Biochemist: The target is a DUF4936 family protein: MTTADAAPAKALFIYYKVDPAHAQAFENAVRQMQTALRQSHENLTARLWVRAEAKASAQTWMETYEHPDGVSVLLATLIELAAQDLPAGQIGDRHAEMFSNID

The starting nanobody, numbered sequentially like the target, is: QVQLVESGGGLVQAGGSLRLSCAASGFTLDIYTNAWFRRAPGKEREFVAAIRNKDGSTYYTDSVKGRFTISRDHAKNTVSLQMNSLRPEDTAVYYCARLEFFFIGGIPFLYLYWGQGTRVTVSA

This is the structural model for those sequences.
């Protein structure tokens, strides 16, 4: 491994609550957005996760984005702009955080 | 293919105002966002403001909130950035951008298209 001058690669973690009444349509839209991002960005890993929670409550979902060269501020901004076109489903704030791999 | 051409840059004193304009051509899509980014000398390109086509929702980076206003003119297919209360740290090349979401063969794509940029210099 010969990465000489790079800062540690950052991954993007985004989480929010999801309204169960809209969850299926919202999931479909998020997956379409993630597919579009992968089509436009070679080697991007984009995944959607759910936290295990009691039934009947709004679920917490997490979008994760990783790239071998790190997720740039520009790519993170593109993702957040694209997310503004997602249909109804999110409850409350969308929390976006960048993390470096500890190793 | 979308073409984006910025105008309205120039030299202005701190506290002054400028209005940037971006003319778009090429095609019309239902789902897109127009945005402004800027690049100061020695720095990476950073987000400034965006306006969503479908509902006119606007988004701003914190450092420009209350000072900059993004707007668009549907009839002219242009996007503008009104910049008030300018500061020396607003000195940058400003780029118009357009984020488009589209399908080819049922496969979705996202692209961010760029203009060539217009220079804004804010003197103390």
């Amino acid at each position: 491994m010969t990465t000489a001058d790079a800062a540690p690669a950052k991954a993007l973690f985004i989480y929010y609550k999801v309204d169960p009444a809209h969850a299926q349509a919202f999931e479909n839209a998020v997956r379409q957005m993630q597919t579009a991002l992968r089509q436009s960005h070679e080697n991007l890993t984009a995944r959607l996760w759910v936290r295990a929670e009691a039934k009947a409550s709004a679920q917490t979902w997490m979008e994760t984005y990783e790239h071998p060269d790190g997720v740039s501020v520009l790519l993170a901004t593109l993702i957040e702009l694209a997310a503004q076109d997602l249909p109804a489903g999110q409850i409350g704030d969308r929390h976006a955080e960048m993390f470096s791999n500890i190793d | 293919q979308v073409q984006l051409v910025e105008s309205g840059g120039g030299l202005v004193q701190a506290g002054g105002s400028l209005r940037l304009s971006c003319a778009a051509s090429g095609f019309t899509l239902d789902i897109y966002t127009n945005a402004w980014f800027r690049r100061a000398p020695g720095k990476e390109r950073e987000f400034v403001a965006a306006i969503r086509n479908k509902d006119g929702s606007t988004y701003y980076t914190d450092s420009v909130k209350g000072r900059f206003t993004i707007s668009r003119d549907h009839a002219k297919n242009t996007v503008s950035l009104q910049m008030n209360s300018l500061r020396p740290e607003d000195t940058a090349v400003y780029y118009c951008a357009r984020l488009e979401f589209f399908f080819i063969g049922g496969i979705p794509f996202l692209y961010l298209y760029w203009g060539q940029g217009t220079r804004v210099t804010v003197s103390a």

Structural biologist: Every structure and binding effect here is a computed prediction, not a measurement.

Biochemist: In the binder, Asn53 has no steady partner and Phe109 rests against target Gln39. Would the Asn53→Arg/Phe109→Tyr variant bind more weakly or more strongly?

Structural biologist: More strongly, by prediction, so it becomes our reference. Tyr109 keeps that contact, while Arg53 forms a salt bridge with target Asp85, a plausible source of the gain, though the mutations come together.

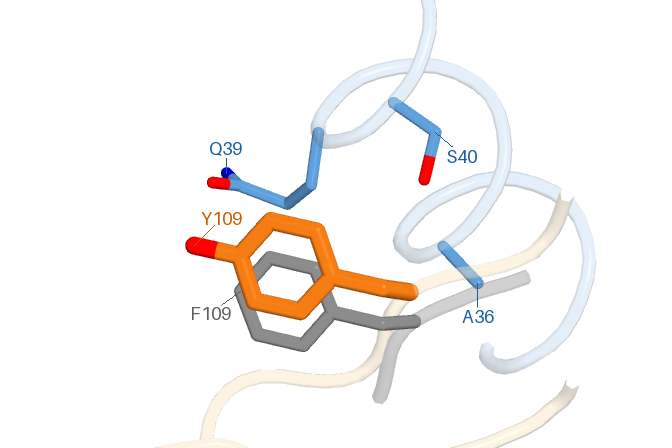
Phe109→Tyr beside target Ala36, Gln39 and Ser40, with the old side chain gray, the new orange and target residues blue. These views use one predicted model apiece and draw its polar contacts as dashes; the text goes by what most predictions agree on, which may be fewer bonds.

Biochemist: Arg53 makes that bridge, and binder Ile107 touches target Gln39. Is Arg53→Ser/Ile107→Val likely to harm binding?

Structural biologist: Yes, harm is predicted. Val107 still reaches Gln39, but Ser53 has no lasting contact, which points to the lost charge pair.

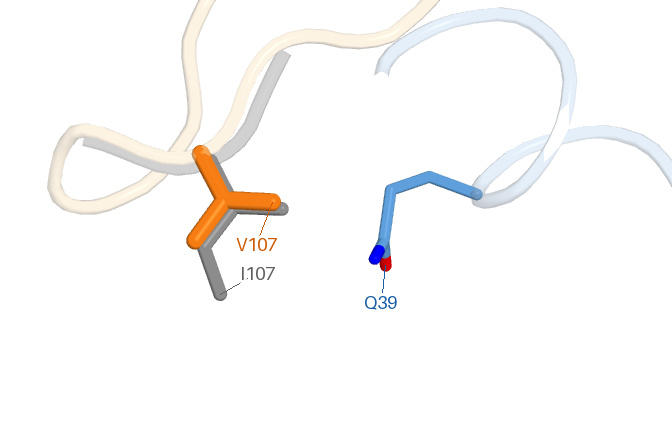
Ile107→Val beside target Gln39.

Biochemist: Phe103, in the binder's CDR3 loop, lies against target Gln32. Does Phe103→Tyr disrupt association?

Structural biologist: Yes, modelled association suffers. Tyr103 hydrogen-bonds to Gln32 instead, which apparently fails to repay the lost packing.

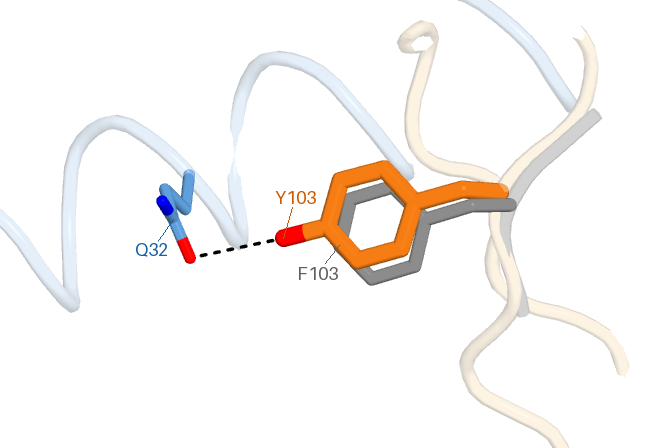
Phe103→Tyr beside target Gln32.

Biochemist: Tyr109 leans on target Gln39. Does Tyr109→Gly make the binder stickier?

Structural biologist: No, far less sticky in the prediction. Glycine only grazes target Ala36, Gln39 and Ser40. Removing the ring probably costs packing and loosens the loop.

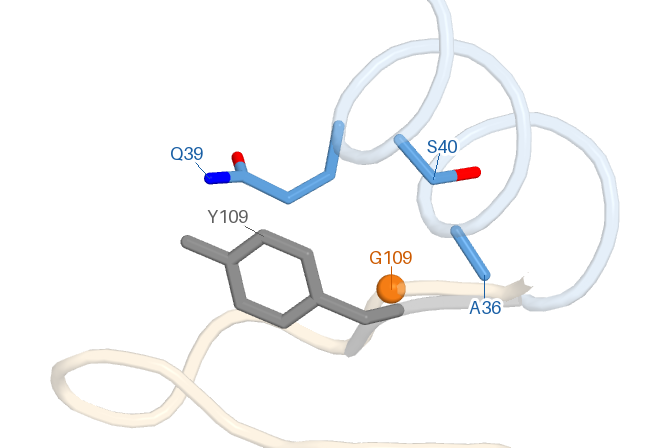
Tyr109→Gly beside target Ala36, Gln39 and Ser40.

Biochemist: Next to Tyr109, binder Leu110 nestles against target Ala36, Leu37 and Ala82, its backbone hydrogen-bonded to Ser40. Does Tyr109→Arg/Leu110→Ile hold on as well as the reference?

Structural biologist: No, its predicted hold is much poorer. Both positions keep their partners, and binder Thr33 even gains target Leu81, so the contacts don't explain it.

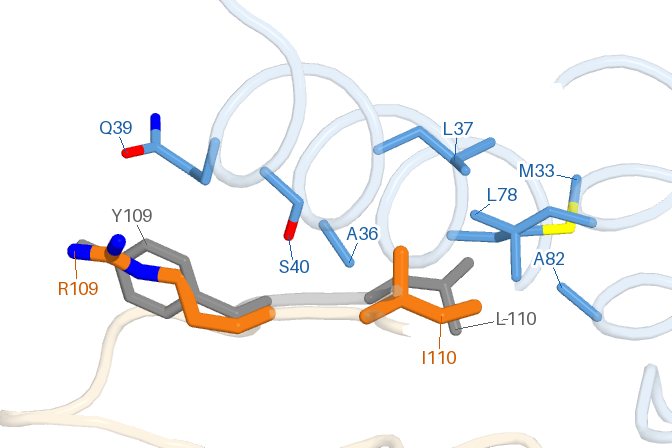
Tyr109→Arg/Leu110→Ile among target residues including Ala36, Leu37, Gln39, Ser40 and Ala82.

Biochemist: Tyr59, in CDR2, touches and hydrogen-bonds to target Gln84. Would Tyr59→Phe weaken or strengthen binding?

Structural biologist: Probably neither; the predictions are roughly equal. Without the hydroxyl, the ring settles against target Leu81, perhaps offsetting the lost bond with hydrophobic contact. The reference keeps tyrosine.

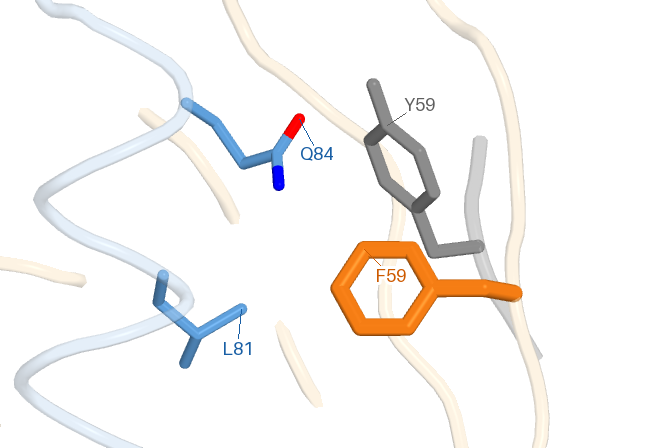
Tyr59→Phe beside target Leu81 and Gln84.

Biochemist: CDR3's Pro108 sits on Thr35 and Ala36 of a target helix. Is Pro108→Val likely to be harmful?

Structural biologist: Yes, severe harm is predicted, and the binder cannot be placed reliably. Proline's constrained backbone may shape the loop to fit that helix.

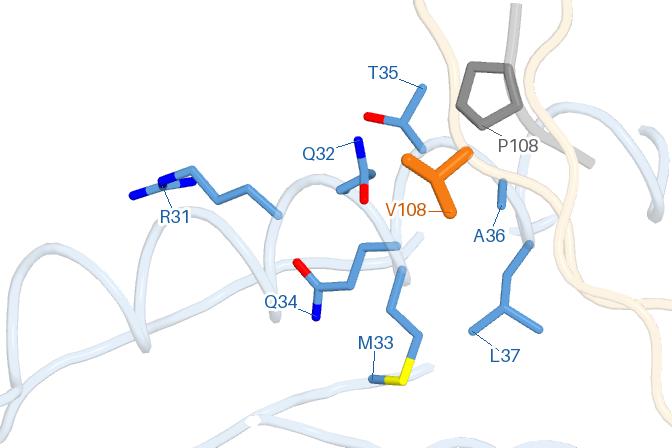
Pro108→Val laid onto the reference pose, near target Gln32, Thr35 and Ala36.

Biochemist: Back at the ring touching target Gln39, does Tyr109→Arg alone disrupt association?

Structural biologist: Yes, greatly, in the prediction, leaving no trustworthy arrangement. Arginine could thus account for the earlier loss alongside Leu110→Ile; a flexible, charged chain seems a poor substitute for the ring.

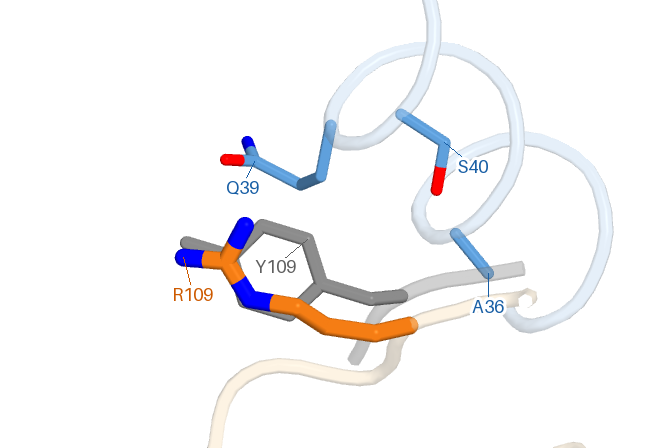
Tyr109→Arg beside target Ala36, Gln39 and Ser40.

Biochemist: Arg53 pairs with target Asp85. Does Arg53→Ser by itself make the binder stickier?

Structural biologist: No, it is expected to be less sticky. Short, neutral serine finds no steady partner, supporting the salt bridge's value.

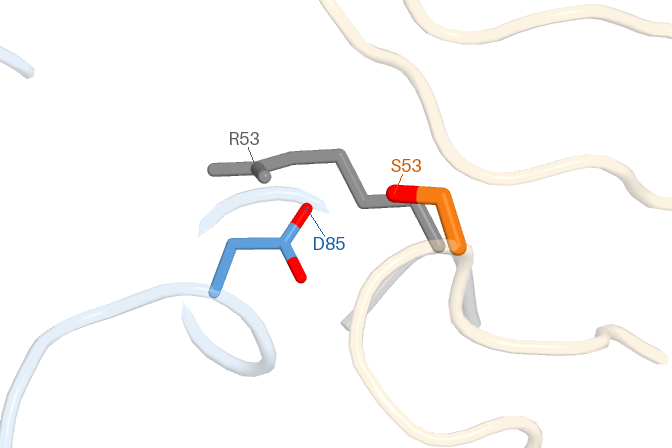
Arg53→Ser beside target Asp85.

Biochemist: Binder Phe103 and Tyr109 meet target Gln32 and Gln39, respectively. Does Phe103→Tyr/Tyr109→Phe hold on as well?

Structural biologist: No, less well, as modelled. Phe109 retains its contact, but Tyr103 switches to a hydrogen bond and binder Phe101 loses Gln32. Since Phe103→Tyr is unfavorable alone, it is the likelier cause.

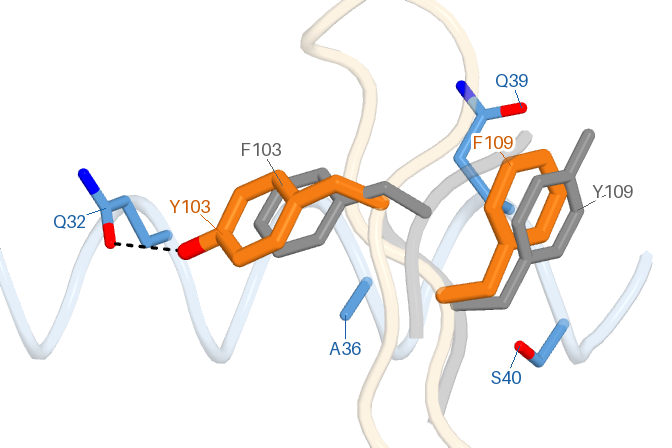
Phe103→Tyr/Tyr109→Phe beside target Gln32, Ala36, Gln39 and Ser40.

Biochemist: Tyr59 offers target Gln84 both packing and a hydrogen bond. Would the Tyr59→Glu variant bind more weakly or more strongly?

Structural biologist: More strongly, by prediction, making it the new reference. Glu59 keeps only the hydrogen bond. Binder Arg52 loses its bond to Gln84's backbone, and binder Leu99 loses target Leu78 and Leu81, so the contacts leave the gain unexplained.

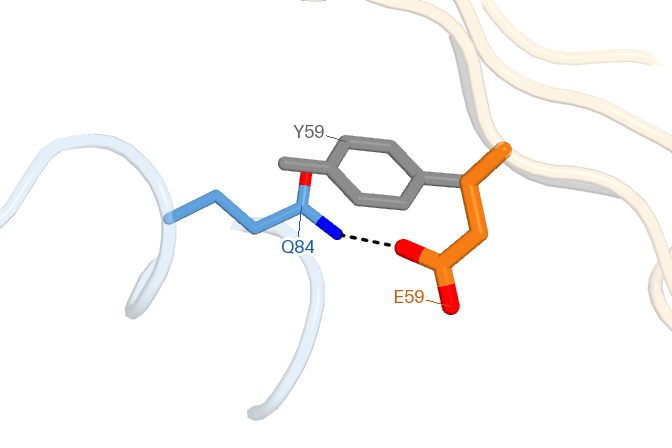
Tyr59→Glu beside target Gln84.

Biochemist: Binder Phe101 and Phe103 both touch target Gln32, with Phe101 also reaching Ala36. Is Phe101→Tyr/Phe103→Tyr likely to hurt?

Structural biologist: Yes, predicted binding falls sharply. Tyr101 retains only Ala36 and Tyr103 has no stable contact, although Leu99 regains target Leu78 and Leu81. The added hydroxyls may be costly to bury here.

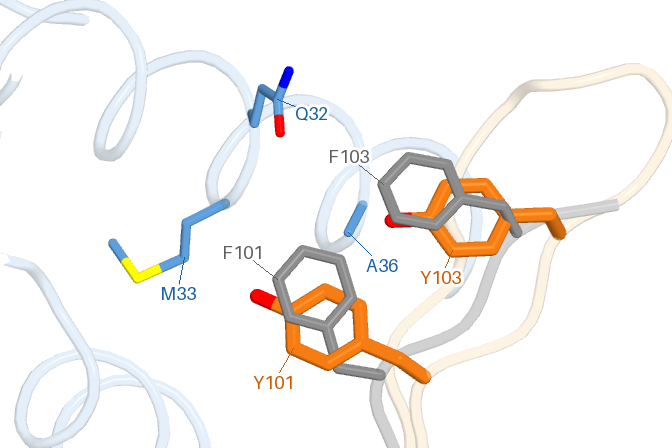
Phe101→Tyr/Phe103→Tyr beside target Gln32, Met33 and Ala36.

Biochemist: Phe103→Leu/Tyr109→Ile replaces the rings lying on target Gln32 and Gln39. Does it disrupt association?

Structural biologist: Yes, computed association is far poorer, with no dependable placement. Flat rings may cover these glutamines better than branched chains, though neither mutation is isolated.

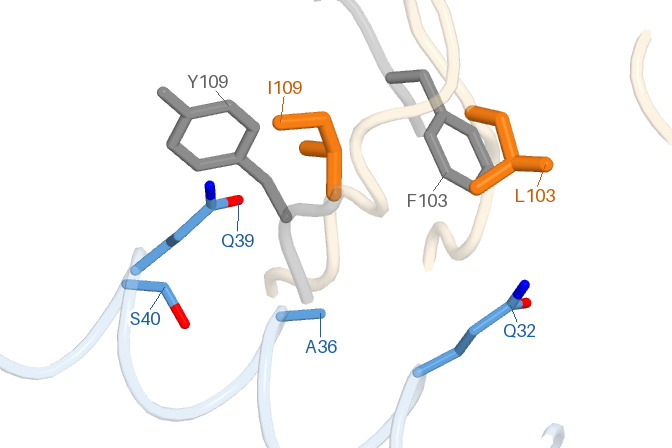
Phe103→Leu/Tyr109→Ile beside target Gln32, Ala36, Gln39 and Ser40.

Biochemist: Binder Ala50 just brushes target Leu81, while Pro108 now contacts target Gln32, Thr35 and Ala36. Does Ala50→Leu/Pro108→Leu make the binder stickier?

Structural biologist: No, far less sticky by prediction, and its position is uncertain. That fits the earlier proline replacement, but extra bulk at 50 could contribute.

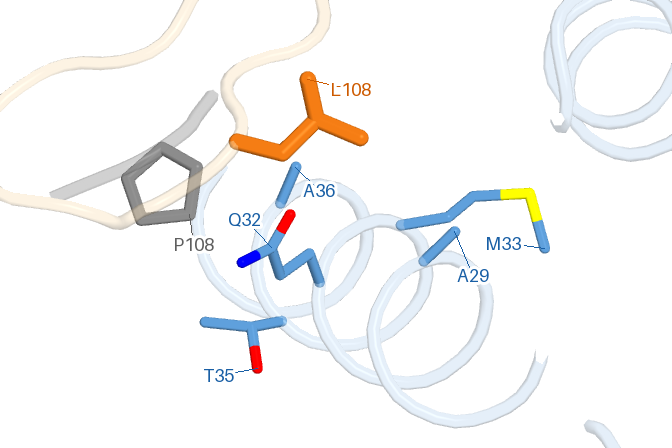
Pro108→Leu near target Gln32, Thr35 and Ala36.

Biochemist: Binder Arg52 rests on target Gln84, and Leu112 on target Leu78. Does Arg52→Glu/Leu112→Trp still hold on as well?

Structural biologist: No, the modelled hold is much weaker, with no reliable geometry. Glutamate might repel target Asp85, or tryptophan might crowd Leu78.

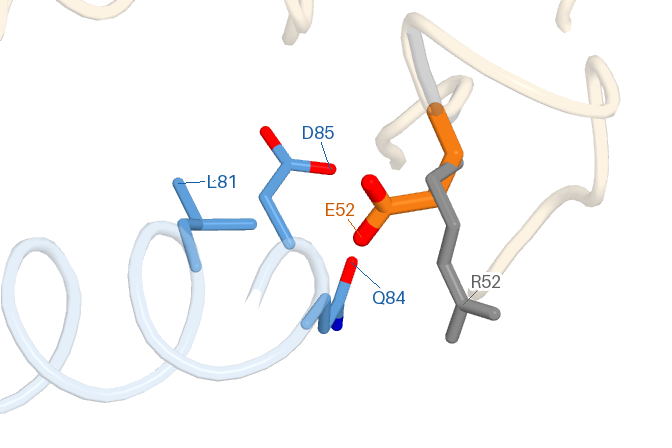
Arg52→Glu laid onto the reference pose, beside target Leu81, Gln84 and Asp85.

Biochemist: Binder Lys54 skims target Asp85, Leu86 and Pro87, and Tyr109 covers target Gln39. Would Lys54→Tyr/Tyr109→Met weaken or strengthen binding?

Structural biologist: Weaken it greatly, the prediction says. Tyr54 finds no steady partner, Met109 keeps Gln39, and binder Tyr111 loses target Ser40, although Arg52 gains a salt bridge to Asp85. Losing the ring at 109 is again a suspect, without proof.

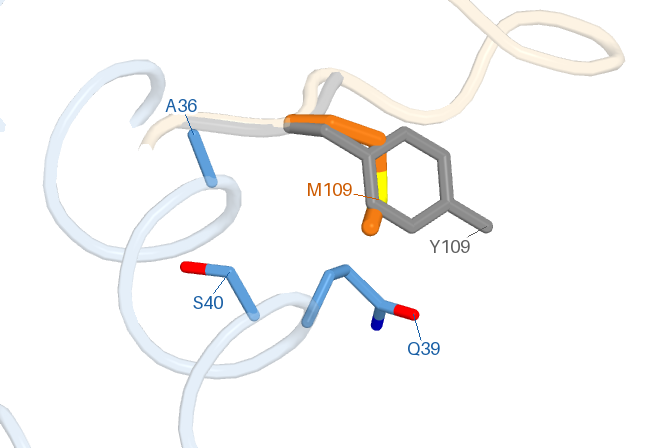
Tyr109→Met beside target Ala36, Gln39 and Ser40.

Biochemist: Arg53 bridges to target Asp85, and Leu99 touches target Ala82. Is Arg53→Lys/Leu99→Ala likely to be harmful?

Structural biologist: Yes, a large loss is predicted, and the complex is too uncertain to read. Lysine preserves the charge, so its shorter reach or alanine's smaller hydrophobic surface may be responsible.

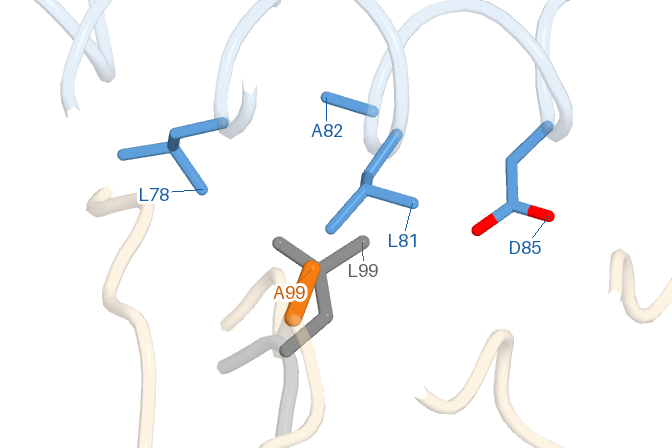
Leu99→Ala beside target Leu78, Leu81, Ala82 and Asp85.

Biochemist: Glu100, in CDR3, has no consistent target contact. Does Glu100→Asn disrupt association?

Structural biologist: No, predicted association improves, and this becomes the reference. Asn100 has no steady partner either, but Leu99 regains target Leu78, and Leu110 adds a backbone-to-backbone hydrogen bond with target Ala36. The effect looks indirect, perhaps through how the loop settles.

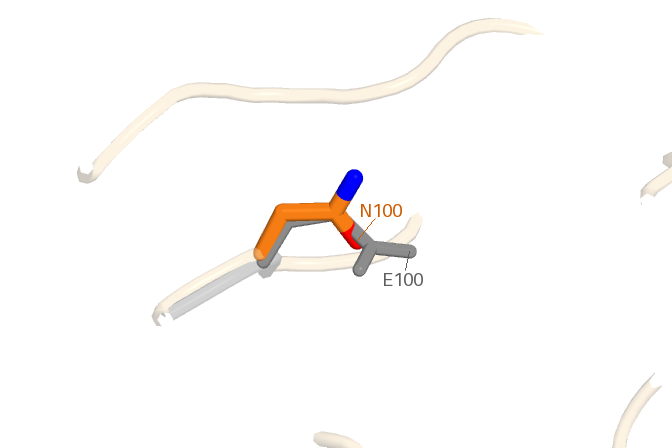
Glu100→Asn, with no target residue close enough to draw.

Biochemist: Binder Tyr111 lies against target Ser40. Does Tyr111→Asn make the binder stickier?

Structural biologist: No, about equally sticky as computed, so the reference stands. Asn111 scarcely reaches target Ser40 and Leu78, Leu99 loses Leu78, and Arg52's hydrogen bond shifts to target Gln84's backbone. This ring seems dispensable.

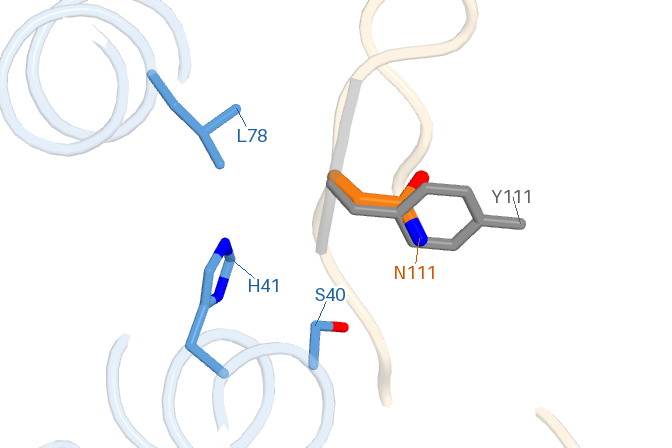
Tyr111→Asn beside target Ser40, His41 and Leu78.

Biochemist: Which design comes out best overall?

Structural biologist: Asn53→Arg/Tyr59→Glu/Glu100→Asn/Phe109→Tyr, with a confidently modelled interface and far better predicted binding than the start: QVQLVESGGGLVQAGGSLRLSCAASGFTLDIYTNAWFRRAPGKEREFVAAIRRKDGSTEYTDSVKGRFTISRDHAKNTVSLQMNSLRPEDTAVYYCARLNFFFIGGIPYLYLYWGQGTRVTVSA

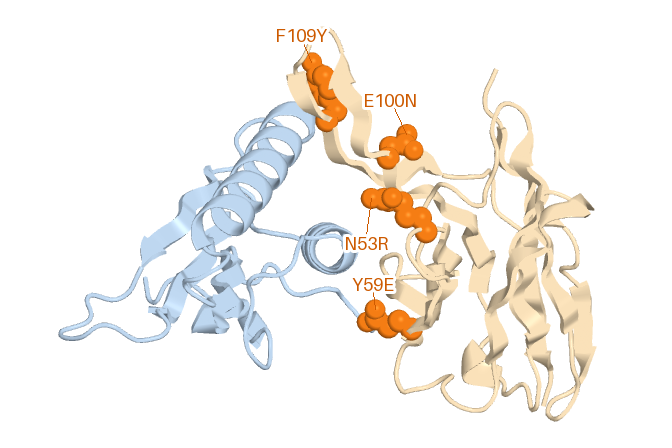
The final complex, target pale blue and binder pale orange, with side chains differing from the start as orange spheres.

Biochemist: What does this target want from a binder?

Structural biologist: The predictions favor a largely hydrophobic CDR3 against its helices: phenylalanines at 101 and 103 by target Gln32, proline at 108 over target Thr35 and Ala36, and an aromatic ring at 109 on target Gln39. Binder Leu99, Leu110 and Leu112 cover the patch around target Leu78 and Ala82, while framework Phe37, Phe47 and Trp114, never varied, cover target Leu74 and Thr77.

At the polar edge, they favor Arg53 opposite target Asp85 and Glu59 bonding to target Gln84. Away from direct contact, they prefer asparagine to glutamate at binder position 100. They argue against replacing Pro108, removing the ring at 109, adding a hydroxyl at 103 or giving up the salt bridge at 53.